# Antibody mutations against a RelE/ParE family toxin

The target is a type II toxin-antitoxin system RelE/ParE family toxin from the Chryseobacterium group.

Target sequence: MFKIRWMPEAEQEYYSTLEYWIEHNKSTEYSLKIMQEVERFEEILISNPHLGKTTNTELSVLKITMLNQFYIYYKVTQRTINIIAFKSTHEDHHKHGLGI

Starting antibody Fv, with VH and VL each numbered sequentially: VH: EVQLVESGGGLVQPGGSLRLSCAASGFTYNLVLMNWVRQAPGKGLEWVGEILLLSSSSTTHYAESVKGRFTISRDDSKNSLYLQMNSLKTEDTAVYYCARFVLLKVRSDRDQEPDDPWGQGTTVTVSS VL: DIVMTQTPLSLSVTPGQPASISCKSSQSFSNSFAIRFINWVLQKPGQSPQRLIYEVSNRASGVPDRFSGSGSGTDFTLKISRVEAEDVGVYYCMQHLGRLTFGQGTKLEIK

Predicted complex (target, then binder):
């Protein structure tokens, strides 16, 4: 059974995202929705680790889009799904998400 | 381990003011929802207000019965929260608790028991 | 705000007999994430509230296995399979998905 591991950098990006939306909205509502969706995608990835699109073939990095606003970047090693980055799709509107 | 200790309760006349303190230890002040909850004599638990602690700011909300009279604030240098109570009424007589509820159970802690303590409470009596 | 309504408000139970407390919410907790915000607390006489059940059905550390929680949607239940004298106190259901709200409390007494 696969397990999920969040790299420290990815965890920090996730927390910063939740804080940003709480501060921006003066409400926890959207950040709770983000949390719910992250949990849902973790469960999906455990069942189907290679669901994401390959974004960097040389580094074996996969990407999944969540809520049309966020990218989850990850790698699969043995029985572990390593979450390596959590990014907004709108951090820079002229940027396309490059593989990390 | 998280511990919460309330203080600052006492006897005060109607119209008076008190400031309650909640000293916290054993956790970071980031992404934590802290609550003030009160219990009038012989009554149930009543939510008073919340403060959501963010890394550089905070957001507060209050029960309608105390809005405009009570203010929740933080002092990071003392790892403490305060409940400033103004224009006190006899109806504010209660034991006041601070309580933590983990809002953001991060991915790595999802299956672990939350460390969501209640303080021991501090008594506020508002009477002539 | 999400209103939590408990029934009954008072129970008198012979030791060794079961007890059951119902909690109904004004909004549905219909998914596996939302129900994680449903807790039960116990306030023993002269004490502060303490966590009894978290995330609908998980016993807090030190809580005997005669306590169990269940529910989904708008209906949540706390059961005590065999009531003991130490179980006296007031039981509150609560939620913190929205602003923190409590049921009215159920006072458990021994007959």
């Amino acid at each position: 059974m696969f397990k999920i591991r969040w790299m420290p950098e990815a965890e920090q990006e996730y927390y910063s995202t939740l804080e940003y939306w709480i501060e921006h909205n003066k409400s926890t509502e959207y950040s709770l929705k983000i949390m719910q969706e992250v949990e849902r995608f973790e469960e999906i990835l455990i069942s189907n680790p290679h669901l994401g699109k390959t974004t960097n073939t040389e580094l074996s990095v996969l990407k999944i889009t969540m809520l049309n606003q966020f990218y989850i970047y990850y790698k699969v090693t043995q029985r572990t799904i390593n979450i390596i980055a959590f990014k907004s799709t709108h951090e820079d509107h002229h940027k396309h998400g490059l593989g990390i | 381990e998280v511990q919460l200790v309330e203080s600052g309760g006492g006897l005060v006349q109607p119209g008076g003011s008190l400031r309650l303190s909640c000293a916290a230890s054993g956790f970071t002040y980031n992404l934590v929802l802290m609550n003030w909850v009160r219990q009038a004599p012989g009554k149930g638990l009543e939510w008073v207000g919340e403060i959501l602690l963010l890394s550089s700011s905070s957001t507060t909300h209050y029960a309608e019965s105390v809005k405009g009279r009570f203010t929740i604030s933080r002092d990071d240098s003392k790892n403490s929260l305060y409940l400033q109570m103004n224009s006190l009424k006899t109806e504010d007589t209660a034991v006041y608790y601070c309580a933590r509820f983990v809002l953001l159970k991060v991915r790595s802690d999802r299956d672990q028991e939350p460390d969501d303590p209640w303080g021991q409470g501090t008594t506020v009596t508002v009477s002539s | 705000d999400i209103v939590m309504t408990q029934t009954p408000l008072s129970l008198s139970v012979t030791p060794g007999q079961p007890a059951s407390i119902s909690c109904k919410s004004s909004q549905s907790f219909s998914n596996s994430f939302a129900i994680r915000f449903i807790n039960w607390v116990l306030q023993k006489p002269g004490q502060s509230p303490q966590r009894l059940i978290y995330e609908v059905s998980n016993r807090a550390s030190g809580v005997p296995d005669r306590f169990s929680g269940s529910g989904s949607g708008t209906d949540f239940t706390l059961k005590i399979s065999r009531v003991e004298a130490e179980d006296v106190g007031v039981y509150y259901c609560m939620q913190h998905l929205g602003r923190l709200t409590f049921g009215q409390g159920t006072k458990l007494e021994i007959k």

All structures here are computed, and every statement about binding is a prediction drawn from their interfaces rather than a measurement.

## VH N30->G and VH S108->L

VH N30 in CDR-H1 only grazes target E19, and VH S108 in CDR-H3 just reaches target E11. With glycine and leucine in their places, predicted binding is essentially unchanged. VH G30 brushes target Y15 and VH L108 rests on target W6, with no evident net benefit. The starting design remains the parent, the best so far and the basis for further mutation.

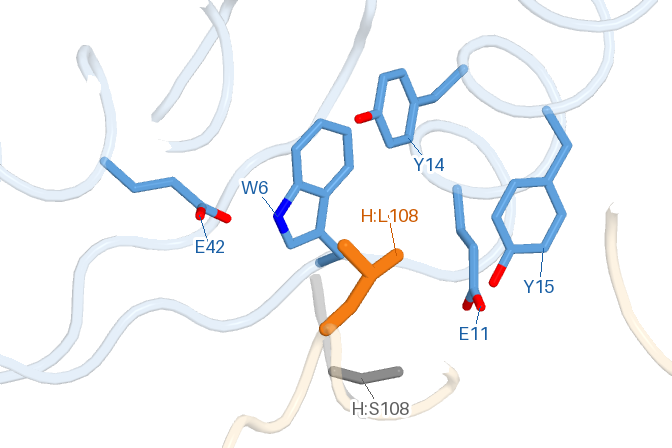
VH S108->L near target W6, E11 and Y14, with the old side chain gray, the new one orange and target residues blue. Here and below, any dashes link polar atoms that lie close in one sampled model; the discussion ignores those that don't recur across predictions.

## VL F33->Y

This mutation adds a hydroxyl to a CDR-L1 ring that lies against target L32, M35, Q36 and E39. The design is predicted to bind worse and is set aside. VL Y33 keeps the other contacts but loses target L32, as does VL F37. A polar hydroxyl probably fits poorly beside this partly hydrophobic stretch of helix.

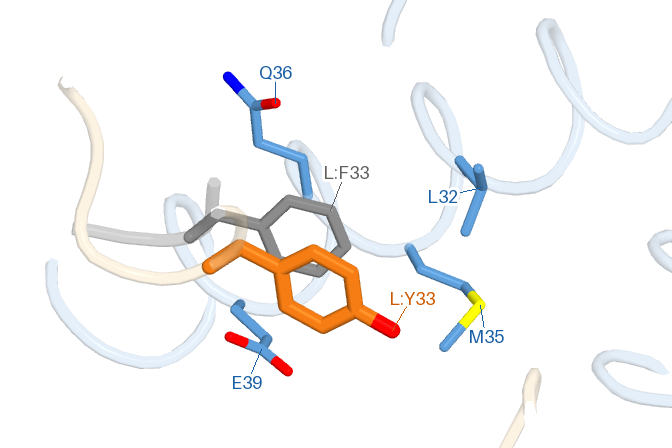
VL F33->Y beside target L32, M35, Q36 and E39.

## VL F33->D and VL R36->A

Aspartate replaces the same ring, while alanine replaces VL R36, which forms a salt bridge with target E39. Predicted affinity is far lower, and the parent stays. No reliable pose emerges, so the new contacts are unknown. Lost packing, a lost salt bridge and a new negative charge near target E39 could all contribute.

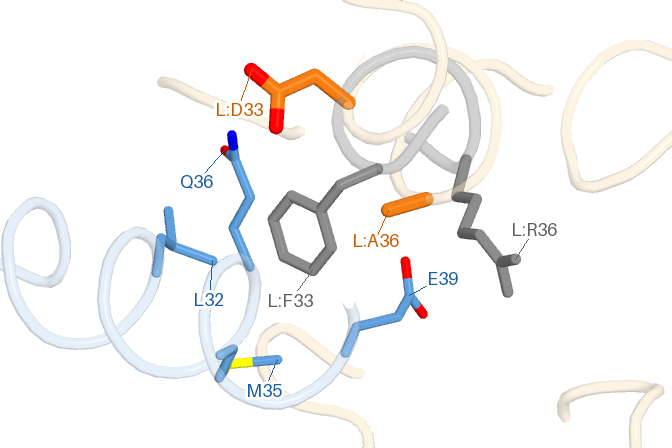
VL F33->D and VL R36->A laid onto the parent's pose, with target L32, M35, Q36 and E39.

## VH R110->Q

VH R110 in CDR-H3 leans on target E39 and pairs with the charge of target E42. Changing it to neutral glutamine leaves the prediction about level, so the parent is kept. VH Q110 makes no lasting contact, but VH R107 gains a salt bridge with target E39, which may compensate.

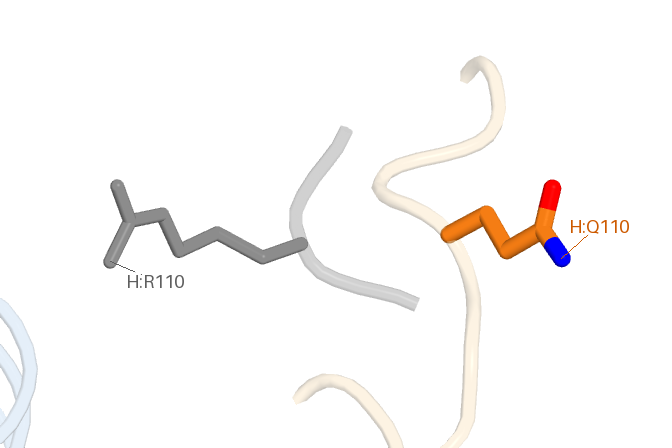
VH R110->Q, with the parent laid onto the new pose and no target residue near enough to draw.

## VH L104->V and VH K105->R

In CDR-H3, VH L104 contacts target L18 and M35, whereas VH K105 has no steady partner. This design comes out far ahead in the prediction and becomes the parent.

VH V104 keeps the leucine's contacts and adds target Y14 and Y15, while VH R105 only skims target Y15 and E39. Nearby, VH V106 gains contact with target E11, and VH R107 gains a backbone hydrogen bond to target E42 and a salt bridge with E43, although VL F37 leaves target L32. The shorter, beta-branched valine may seat the loop better against the helices, but its effect cannot be separated from the arginine's.

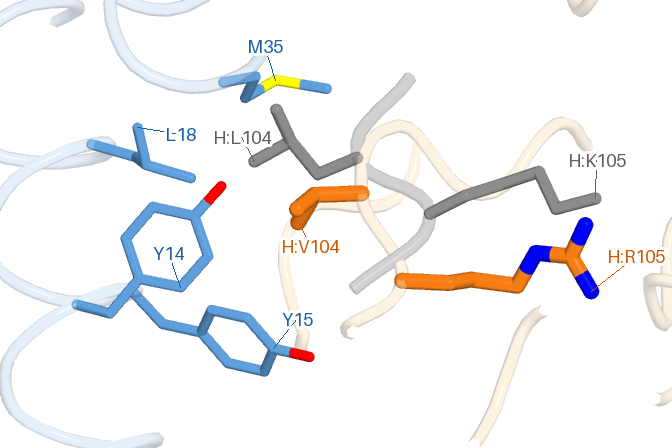
VH L104->V and VH K105->R with target Y14, Y15, L18 and M35.

## VH V106->M

VH V106 nestles among target W6, E11, Y14 and Y15. With methionine there, predicted binding is reduced, and valine stays. VH M106 retains only target E11 and Y15, VH V104 loses target Y14, and VH R107 shifts from target I4 toward W6, E11 and Y14. The longer side chain seems to disturb the loop's fit in this aromatic patch.

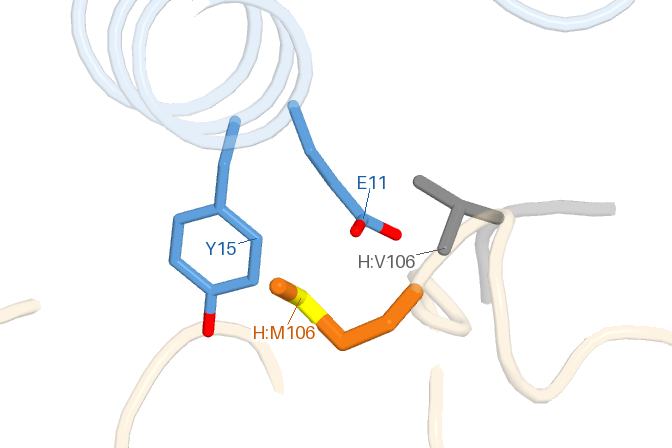
VH V106->M near target E11 and Y15, with the parent laid onto the new pose.

## VH R107->K and VL R36->Y

VH R107 contacts target I4 and E42 and forms a salt bridge with E43; VL R36 forms one with target E39. Replacing them with lysine and tyrosine gives much lower predicted affinity, and neither mutation is kept.

VH K107 lies against target W6, E11 and Y14 and bridges to E39 and E42. VL Y36 hydrogen-bonds to target E39, while VH R110 loses its hold on that glutamate. Losing the arginine pairings at target E39 may outweigh the new contacts, though either mutation could be responsible.

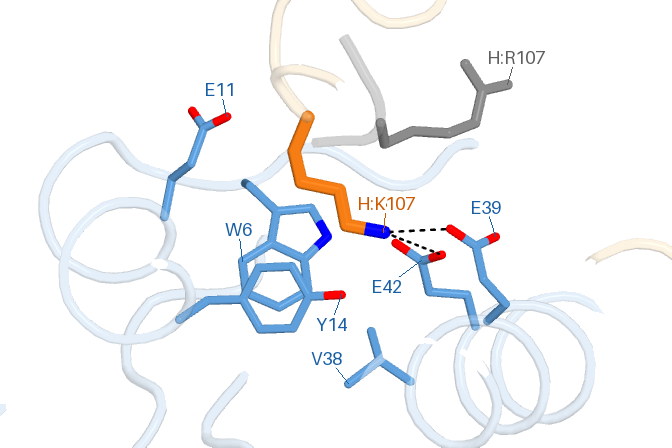
VH R107->K among target W6, E11, Y14, E39 and E42, with the parent laid onto the new pose.

## VH S108->N

In the current parent, VH S108 makes only glancing contact with target I4. The asparagine design is predicted to bind about equally well, so serine remains. VH N108 meets target R5 and W6 and hydrogen-bonds to the W6 backbone, and VH N30 gains a hydrogen bond to target E19. VH R107, however, loses its backbone bond to target E42, so gains and losses may cancel.

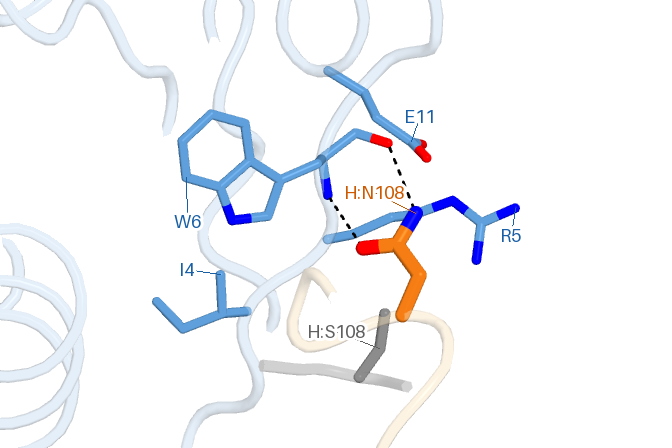
VH S108->N beside target I4, R5, W6 and E11.

## VH D109->R

VH D109 in CDR-H3 sits close to another negative charge, target E11, and arginine reverses its sign. The design falls behind in the prediction and is dropped. VH R109 finds no stable partner, so the apparent repulsion is not replaced by a salt bridge. The contacts do not explain the decline.

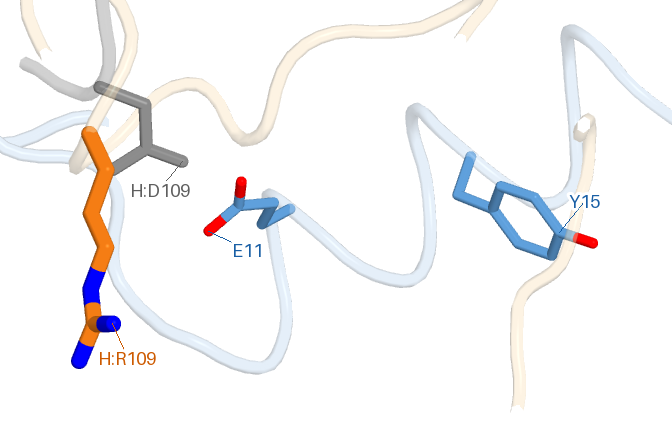
VH D109->R near target E11 and Y15.

## VH N30->R and VH T59->V

Neither VH N30 in CDR-H1 nor VH T59 in CDR-H2 touches the target consistently in the parent. Predicted binding is improved with arginine and valine, and both are carried forward.

VH R30 hydrogen-bonds to target Q12 and S16, lies along Y15 and E19, and forms a salt bridge with E19. VH V59 meets target K26, whose backbone gains a hydrogen bond with framework residue VH H61. Arginine's reach and charge plausibly suit this polar helix face, and valine may steady the contact with the target loop, but their shares are unknown.

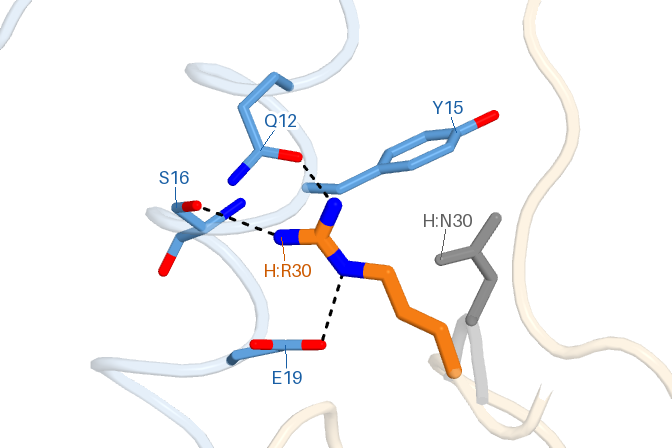
VH N30->R with target Q12, Y15, S16 and E19.

## VH L54->R and VL R36->Y

VH L54 in CDR-H2 lies across target E19, I22 and E23, and VL R36 pairs with target E39. With arginine and tyrosine substituted, the design is predicted to bind far worse and is discarded. Its pose is too uncertain to assign contacts. Both designs containing VL Y36 fare badly, which casts suspicion on that mutation without clearing VH R54.

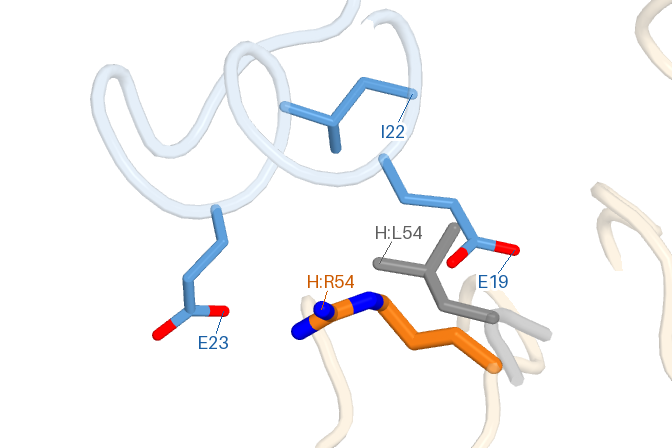
VH L54->R near target E19, I22 and E23.

## VH R110->H

VH R110 now forms salt bridges with both target E39 and E42. Histidine lowers predicted affinity, so arginine stays. VH H110 scarcely reaches target E42, and VH H61 loses its bond to target K26. A shorter, mostly neutral side chain probably cannot serve both glutamates. Glutamine is tolerated in the starting design, but there VH R110 bridges only to target E42, and VH R107 may cover for it.

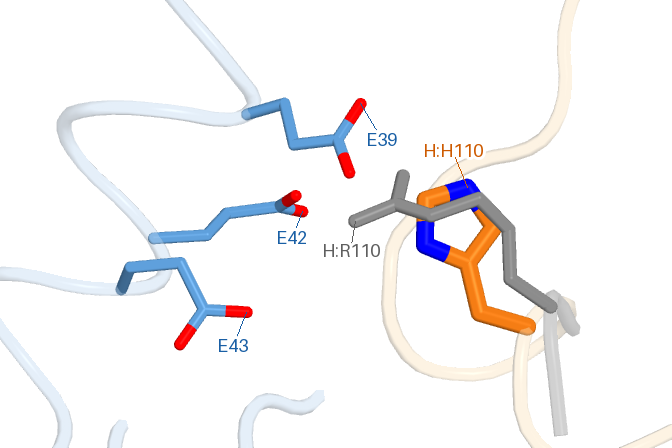
VH R110->H beside target E39, E42 and E43.

## VH L54->K and VH S108->L

Lysine replaces the leucine spanning target E19, I22 and E23, and leucine replaces the serine that grazes target I4. Predicted binding is sharply reduced, and the parent stands.

VH K54 gains a salt bridge with target E23 but loses I22. VH L108 still only grazes target I4, while VH R107 loses its packing and backbone bond at target E42. Since earlier designs tolerate changes at VH 108, the lost hydrophobic contact at VH 54 is the likelier cause, though a disturbed CDR-H3 may contribute.

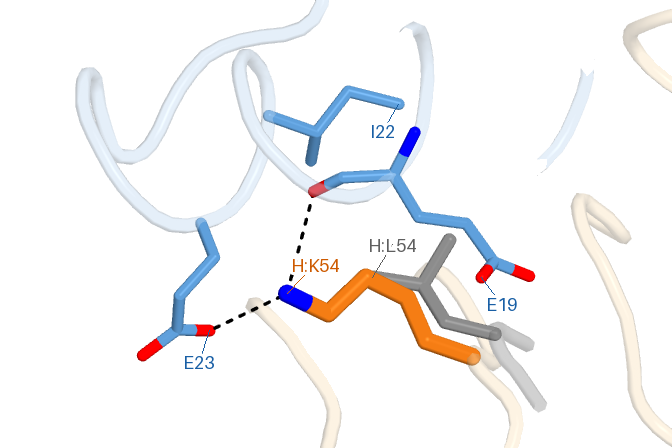
VH L54->K with target E19, I22 and E23.

## VH L31->I and VH R107->Y

VH L31 in CDR-H1 rests on target Y15, L18 and E19, while VH R107 engages target I4, E42 and E43. Isoleucine and tyrosine leave predicted affinity much the same and are not adopted.

VH I31 keeps the same partners. VH Y107 lies against target I4, E42 and I46 without the salt bridge to E43. Elsewhere, VH L52 trades target I22 for T28, VH V104 loses target Y14, and VH D109 is no longer close to target E11. Aromatic packing may substitute for charge pairing at VH 107.

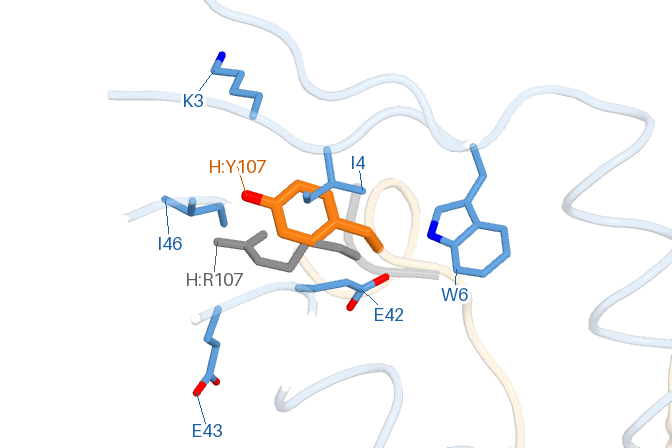
VH R107->Y among target I4, W6, E42, E43 and I46.

## VH L52->I

VH L52 in CDR-H2 contacts target I22, and isoleucine moves its branch point nearer the backbone. Predicted affinity is higher, making this design the parent. VH I52 touches the same residue, so the contacts alone do not explain the gain; a closer match of shapes is one possibility.

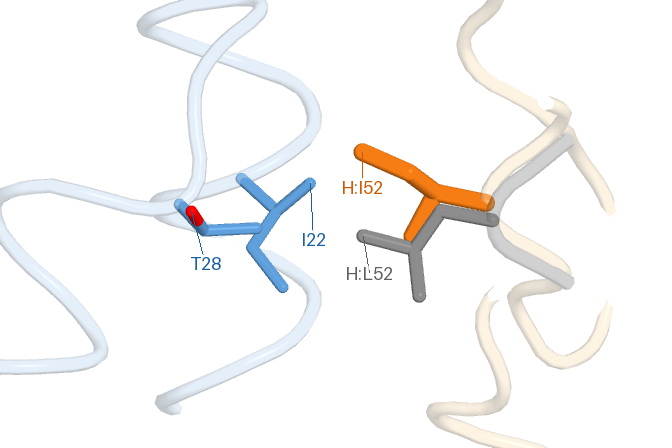
VH L52->I beside target I22 and T28.

## VH N30->R, L52->I, T59->V, L104->V and K105->R together

The best design of the series carries these VH mutations with VL unchanged. It is predicted to bind far better than the start, and its interface is modelled with confidence.

Final sequence: VH: EVQLVESGGGLVQPGGSLRLSCAASGFTYRLVLMNWVRQAPGKGLEWVGEIILLSSSSVTHYAESVKGRFTISRDDSKNSLYLQMNSLKTEDTAVYYCARFVLVRVRSDRDQEPDDPWGQGTTVTVSS VL: DIVMTQTPLSLSVTPGQPASISCKSSQSFSNSFAIRFINWVLQKPGQSPQRLIYEVSNRASGVPDRFSGSGSGTDFTLKISRVEAEDVGVYYCMQHLGRLTFGQGTKLEIK

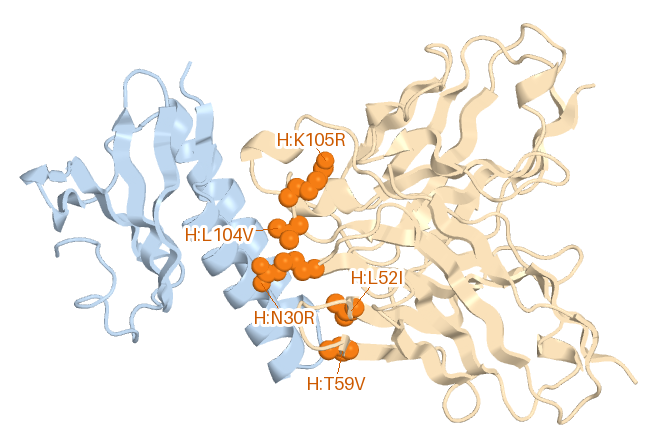
The whole final complex, with the target pale blue, the antibody pale orange and side chains that differ from the start as orange spheres.

The predictions favor compact, branched hydrophobic side chains against this target's helices. VH V104 and V106 cover the patch formed by target W6, Y14, Y15, L18 and M35, while VH I52, L54 and V59 surround target I22. VL F33 supplies a nonpolar ring over target L32 and M35.

Around these patches, the predictions favor arginines that reach glutamates: VH R30 at target E19, VL R36 at target E39, and VH R110 at target E39 and E42. The support for VH R30 and VL R36 comes only from paired mutations. VH 107 appears to accept arginine or tyrosine, and extra contacts at VH 108 bring no clear gain.

The predictions disfavor methionine at VH 106, more polar residues at VL 33 and, less certainly, a positive charge at VH 54 or removal of VL R36. A nearby glutamate is not reason enough to add a positive charge, which may find no partner, as at VH 109, or cost a hydrophobic contact, as at VH 54.